Client: The target is a CRAL-TRIO domain-containing protein from Ixodidae.

Target sequence: MNGREETHESGFLRSGAWNPAEVNFAELQRGSLLCLEHMAGNPASQTLGIVLLVDYAEFTADKVLYCNIGLIRRALEYIQDCMPMRMKAVHFVKQSYAFDIFFALIRPFIKAKLAGRFQFHGTNFEKLHEEISPKVLPEEYGGQGPPLDFEAFWRRLGEQEQEFAAGSRFGYAMGDHDDLPEEAETTKPEEDQDERTAL

Starting minibinder: MKKEKDKKKKEKMEKKIEKTMKILKEKIEEFKKNNPGDGSPLKIFQDRQKEIEEWFDYFKEEDEFDEEDWELFLDYVLMVIKFIEKKEQ

Folding the sequences together gives this model.
């Protein structure tokens, strides 16, 4: 389990580990949403809430170019309005100027309730440790816990995305993402001008 | 007076961003001419341009988009331009 065993479900994400040449943004986001849905399906998470730690180390400016902001907007709407979960906190660590640019672009789509759950730590983890025990955090976040199995996480994410992407490839046509908003698995493979503009 | 001063600063920043967006459009057209056909980079640049134009129109109406947000938005437009110039090398 990638999360922690305690009073809430914890999730960990390394945004800088994403390689756009190997996993495009749509695949990355679909896999991330599947992970969130899996966590949200846990009855303990529905009662106690979910805590996320998002690491922006190595999230470079060029990766911002490969982000599909329209897909981010739709994901944020889904998380905030439709997903049956209680987001207790989102902790951002090691954020750079590229993160600041990225965050400014998406901030208007984050409702006040969710925005109030955001905590930005940089490299000072004192407040982070008040909410996530150092006993279960890896050394890179000032903890004594075991290393995260990052390779297993990305492999699992890629496998889940390939299953959805394979289905999408057989059902996709260029520019028809808006035709199938309820069938998220078949939404746009890479680009839809209307979807990117119509947010 | 303070409200008028903030409005004047906002208008100045908006004009600066409009000029930069015009440069972006010119850079994309130059890239298209120099790389005829279907390059994957061109598609990305055109998508970013479309998003920038739509967001600029949206953000002009957004009261909560403060001076720092506008500076970051300008830096984003400049970042796209710099990336195009890099690909031209």
């Amino acid at each position: 389990m990638n999360g922690r065993e305690e009073t809430h479900e914890s999730g960990f994400l390394r945004s800088g580990a994403w390689n756009p040449a190997e996993v495009n943004f749509a695949e990355l986001q679909r896999g991330s949403l599947l992970c969130l849905e899996h966590m949200a399906g846990n009855p303990a998470s529905q009662t106690l809430g979910i805590v996320l730690l998002v690491d922006y180390a190595e999230f470079t400016a060029d990766k911002v170019l490969y982000c599909n902001i329209g897909l981010i907007r739709r994901a944020l709407e889904y998380i905030q309005d439709c997903m049956p979960m209680r987001m207790k906190a989102v902790h951002f660590v090691k954020q750079s100027y590229a993160f600041d640019i990225f965050f400014a672009l998406i901030r208007p789509f984050i409702k006040a309730k969710l925005a109030g759950r955001f905590q930005f730590h940089g490299t000072n983890f004192e407040k982070l440790h008040e909410e996530i025990s150092p006993k279960v955090l890896p050394e890179e976040y000032g903890g004594q816990g075991p290393p995260l199995d990052f390779e297993a996480f990305w492999r699992r994410l890629g496998e889940q995305e390939q299953e959805f992407a394979a289905g999408s490839r057989f059902g996709y046509a260029m520019g028809d993402h808006d035709d199938l908003p309820e069938e998220a698995e078949t939404t746009k493979p890479e680009e839809d001008q209307d979807e990117r503009t119509a947010l | 007076m303070k409200k008028e001063k903030d409005k004047k600063k906002k208008e100045k920043m908006e004009k600066k961003i409009e000029k930069t967006m015009k440069i972006l459009k010119e850079k994309i057209e130059e890239f298209k001419k120099n790389n005829p056909g279907d390059g994957s980079p061109l598609k990305i640049f055109q998508d970013r341009q479309k998003e920038i134009e739509e967001w600029f129109d949206y953000f002009k109406e957004e009261d909560e988009f403060d001076e720092e947000d506008w500076e970051l938005f300008l830096d984003y437009v400049l970042m796209v331009i710099k990336f195009i110039e890099k690909k031209e090398q």

Consultant: All the structures and binding outcomes here are computed predictions, not assay measurements.

Client: What does the binder substitution Y76R do?

Consultant: It is predicted to impair binding. Y76, in the binder's third helix, rests against the target's V64, I101 and L105, and the mutant has no reliable bound model. That nonpolar patch probably accommodates a charge poorly. The starting design remains the running best.

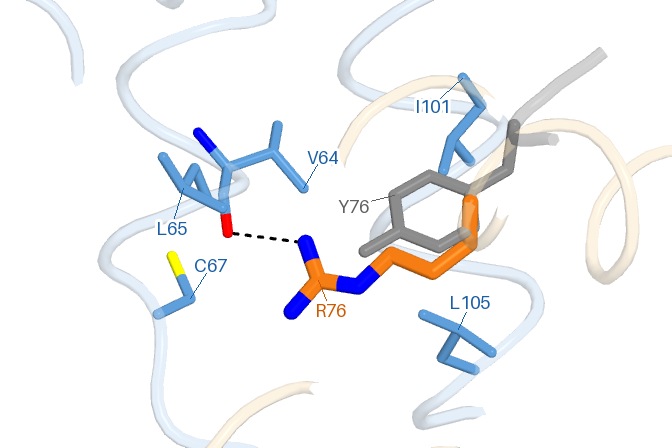
Y76R near target V64, I101 and L105, with the old side chain gray, the new one orange and target residues blue. These views use one predicted model apiece and draw its polar contacts as dashes; the discussion ignores those that don't recur across predictions.

Client: And R48E, in the second helix?

Consultant: It is strongly disfavored by the calculation and is dropped. R48 lies against target L65 and hydrogen-bonds to its backbone. Glutamate cannot donate that bond and reverses the charge, which may explain why no convincing complex emerges.

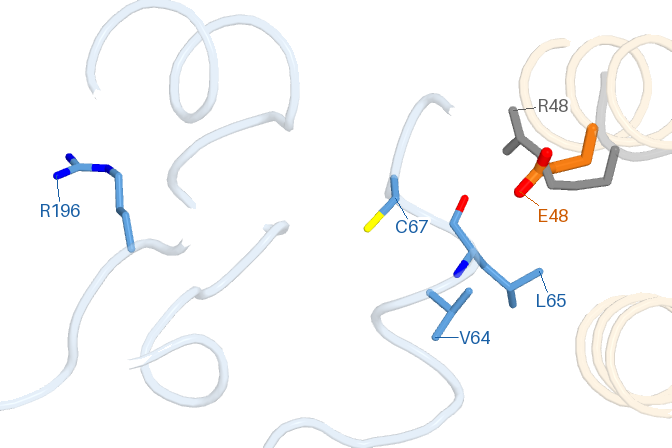
R48E beside target V64, L65 and C67.

Client: What about W55Y with L72E?

Consultant: The pair underperforms in silico, so neither stays. Binder W55 touches target I69 and L105, while binder L72 sits among target Y97, D100, I101 and A104. The mutant's placement is uncertain. An acid near D100 is a plausible cause, but the two effects cannot be separated.

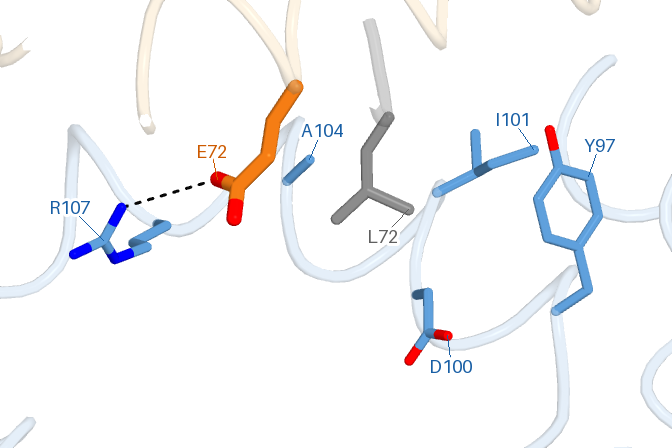
L72E among target Y97, D100, I101 and A104.

Client: How does I44L fare?

Consultant: It is predicted to improve binding and becomes the running best. Isoleucine at this second-helix position touches target Y66, and leucine reaches L65 as well, although binder W55 loses contact with target L105. Moving the branch point outward may give a better fit while keeping the side chain nonpolar.

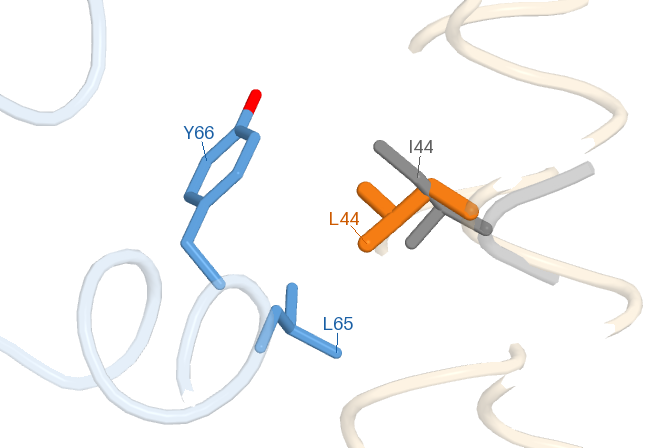
I44L next to target L65 and Y66.

Client: On that design, what do R48Y and E51L do?

Consultant: They are predicted to impair binding greatly and are discarded. The arginine that bonds to the target's L65 backbone is gone, as is binder E51, which only grazes the target from C67 to G70. No dependable arrangement is found. Given R48E, losing the arginine is the likelier cause, though E51L may contribute.

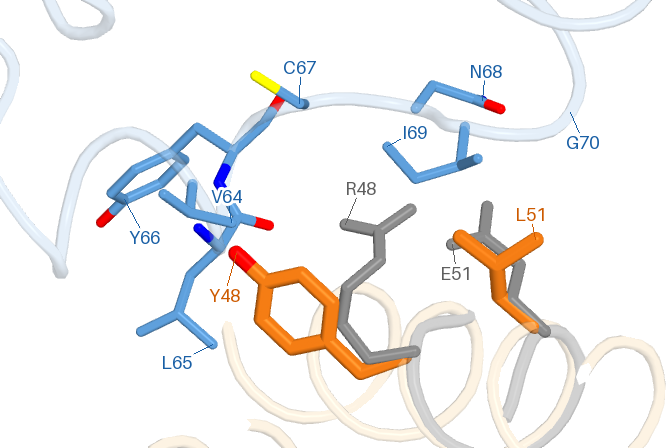
R48Y and E51L laid onto the earlier design's pose, near target V64 through G70.

Client: What happens with W55Q and M79L?

Consultant: This mutant is favored by the calculation, and both substitutions carry forward. Q55 keeps the tryptophan's contacts with target I69 and F109 and adds a hydrogen bond to the L105 backbone. In the third helix, L79 retains target A61 and L65 but gives up V64. Binder E51 now meets target I69, while binder E64 loses its backbone bond to target R107. Neither substitution can be credited alone.

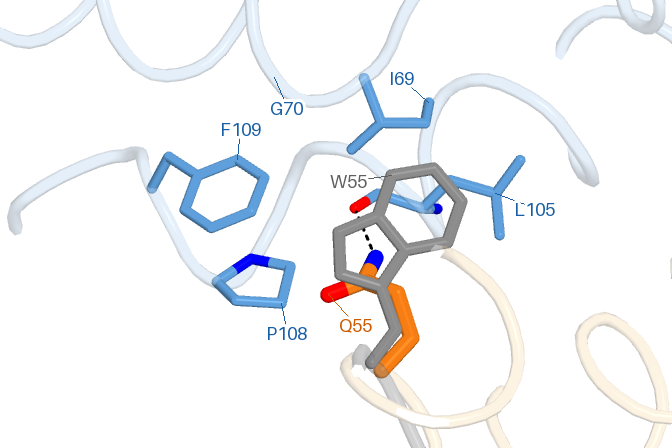
W55Q with target I69, L105, P108 and F109.

Client: And L44Y combined with L72E?

Consultant: That underperforms badly in silico, leaving the running best unchanged. Y44 trades contact with target Y66 for L65 and bonds to its backbone, while binder R48 loses its own bond there. E72 keeps target Y97 and D100 but loses I101 and A104, and its negative charge sits close to that of D100. Repulsion, lost packing and competition with R48 could all contribute.

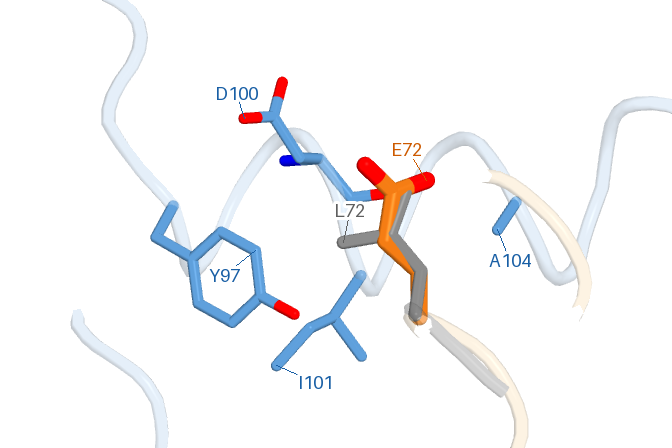
L72E facing target Y97, D100, I101 and A104.

Client: What about L79S and F83Y?

Consultant: They are disfavored by the calculation and left behind. Y83, in the third helix, keeps the phenylalanine's contact with target L65 and adds packing and a hydrogen bond with Y66. Binder L44 regains target L65, and the bond from binder E64 to target R107 returns. However, S79 loses the leucine's hold on target A61 and L65, which perhaps outweighs those gains.

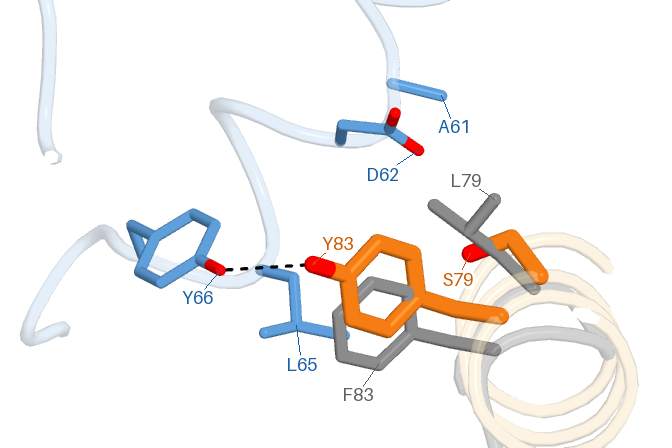
L79S and F83Y near target A61, D62, L65 and Y66.

Client: How do D38K and E51Q compare with the running best?

Consultant: The mutant outperforms it in silico and takes its place. Q51 still lies against target I69 and now bonds to its backbone, plausibly because an amide can donate a hydrogen bond where a carboxylate cannot. Binder R48 gains a bond to the target's C67 backbone, Q55 settles against target L105, and L79 exchanges target L65 for V64. Binder loop position 38 makes no lasting contact in either form, but its charge reversal could still matter.

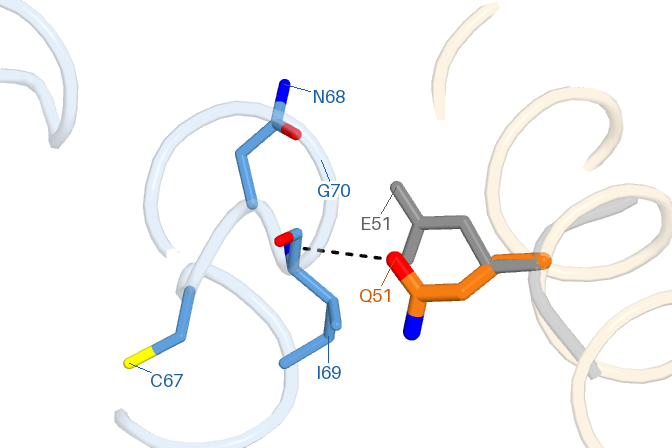
E51Q alongside target C67, N68, I69 and G70.

Client: What does L79K do?

Consultant: It is predicted to impair binding severely, so leucine stays. L79 covers target A61 and V64, and with lysine the binder cannot be placed reliably. Burying a charge on that nonpolar surface is probably costly.

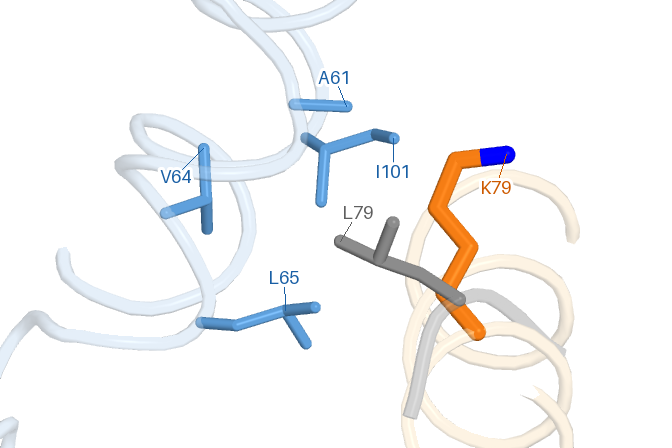
L79K beside target A61, V64 and L65.

Client: And K86Y, near the end of the third helix?

Consultant: Predicted binding is essentially unchanged, and the substitution is not kept. Neither side chain engages the target consistently. The binder shifts, bringing its D69 against target R107, while its Y58 and F65 leave target P108 and F65 also leaves R107.

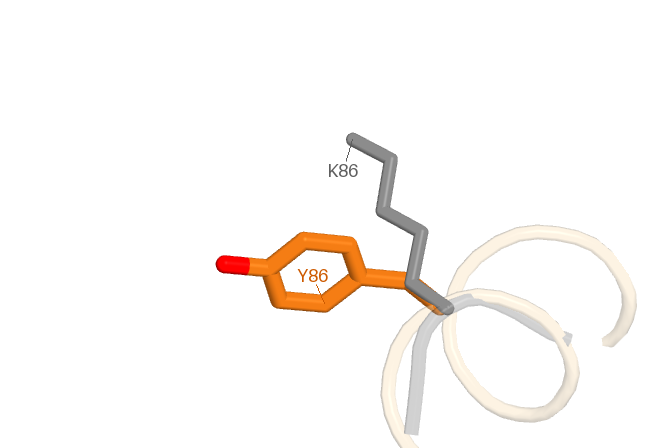
K86Y, with the old binder laid onto the new pose and no target residue near enough to draw.

Client: What about R48L?

Consultant: It underperforms in silico, so arginine is retained. R48 bonds to the target backbone at L65 and C67, whereas leucine merely brushes L65. The binder repositions, gaining contacts at target A104 and L65 but losing others at I101, R107 and P108. As with the other replacements here, arginine's long reach and hydrogen bonding seem to be missed.

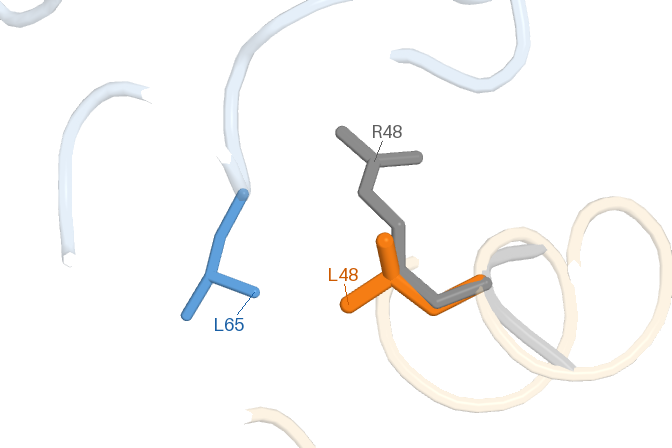
R48L near target L65, with the old binder laid onto the new pose.

Client: How does Q55L fare?

Consultant: It is favored by the calculation and joins the running best. Glutamine's packing and backbone bond with target L105 give way to leucine contacts with I69 and F109. As the binder shifts, its F59 meets target L105 and P108, and its E64 backbone bonds to target R107. Binder Y58 and F65 lose target P108 and R107, respectively. A better nonpolar fit apparently more than repays the lost hydrogen bond.

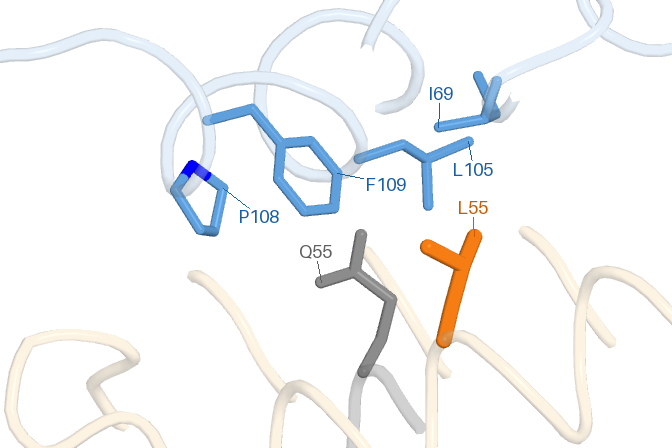
Q55L among target I69, L105, P108 and F109.

Client: And E64L, in the loop between the second and third helices?

Consultant: It is about neutral in silico, so E64 stays. The backbone bond to target R107 is replaced by leucine contact with P108. Binder R48 gains a bond to the target's Y66 backbone, and L79 loses target V64. These exchanges may simply cancel.

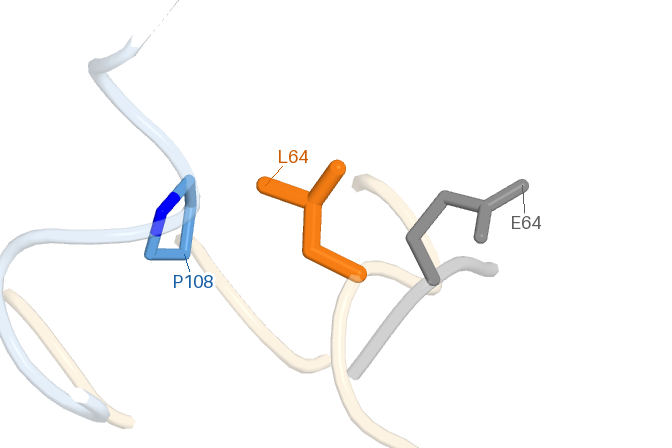
E64L by target P108, with the old binder laid onto the new pose.

Client: What do L55S and F59L do together?

Consultant: They are predicted to impair binding and are not adopted. L55 and F59 jointly cover target I69, L105, P108 and F109. In the mutant, S55 only skims I69 and L59 has no stable partner. The binder moves, and its loop loses the E64 bond to target R107 and the F65 contact with target P108. The smaller side chains probably underfill this patch, though their separate shares are unknown.

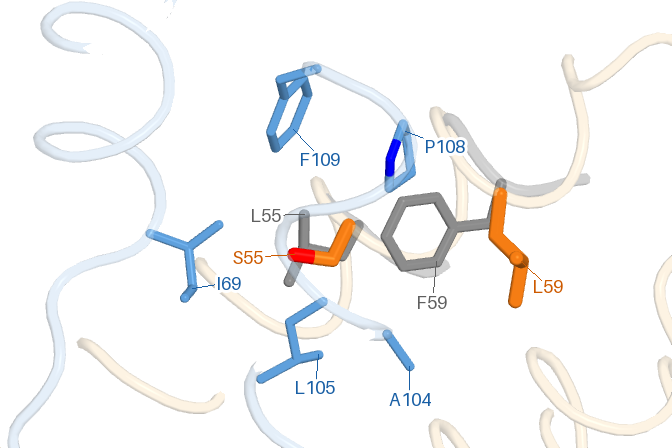
L55S and F59L near target I69, L105, P108 and F109.

Client: Which design comes out best overall?

Consultant: The one carrying D38K, I44L, E51Q, W55L and M79L. It far outperforms the starting design in silico, and its interface is modelled with confidence.

Final sequence: MKKEKDKKKKEKMEKKIEKTMKILKEKIEEFKKNNPGKGSPLKLFQDRQKQIEELFDYFKEEDEFDEEDWELFLDYVLLVIKFIEKKEQ

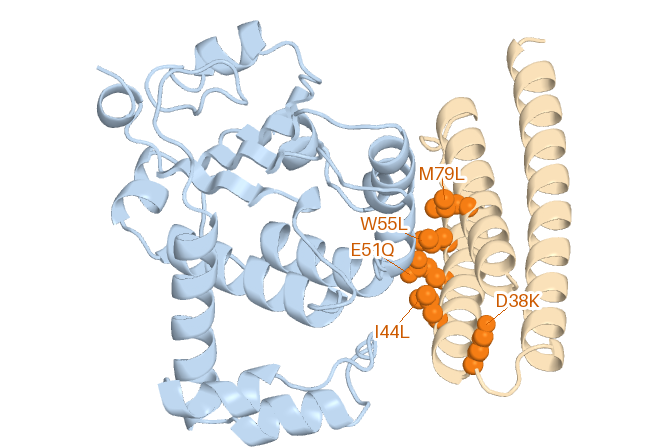
The whole final complex, with the target pale blue, the binder pale orange and side chains that differ from the start as orange spheres.

Client: So what does this target want from a binder?

Consultant: The predictions favor a broad nonpolar face, supported by hydrogen bonds to the target's backbone. On the binder's second helix, that means arginine at 48, bonding to target L65 and C67, and leucine at 44, against target Y66. Glutamine at 51 suits the target's I69 backbone, though its benefit is not separated from D38K. Leucine at 55 is preferred to glutamine and, with F59, covers target I69, L105, P108 and F109.

On the third helix, they favor nonpolar or aromatic side chains: L72 by target I101 and A104, Y76 over target V64, I101 and L105, and L79 on target A61 and V64. Binder V80 and F83 cover target L65. Binder D69 forms a salt bridge with target R107, and binder D75 bonds to target Y97, but no mutant tests either.

The predictions argue against replacing R48, placing a positive charge at 76 or 79 and, on the evidence of paired substitutions, putting an acid at 72 or serine at 55 or 79. Added contacts alone do not ensure better predicted binding, especially when existing packing or R48's bonds are lost in exchange.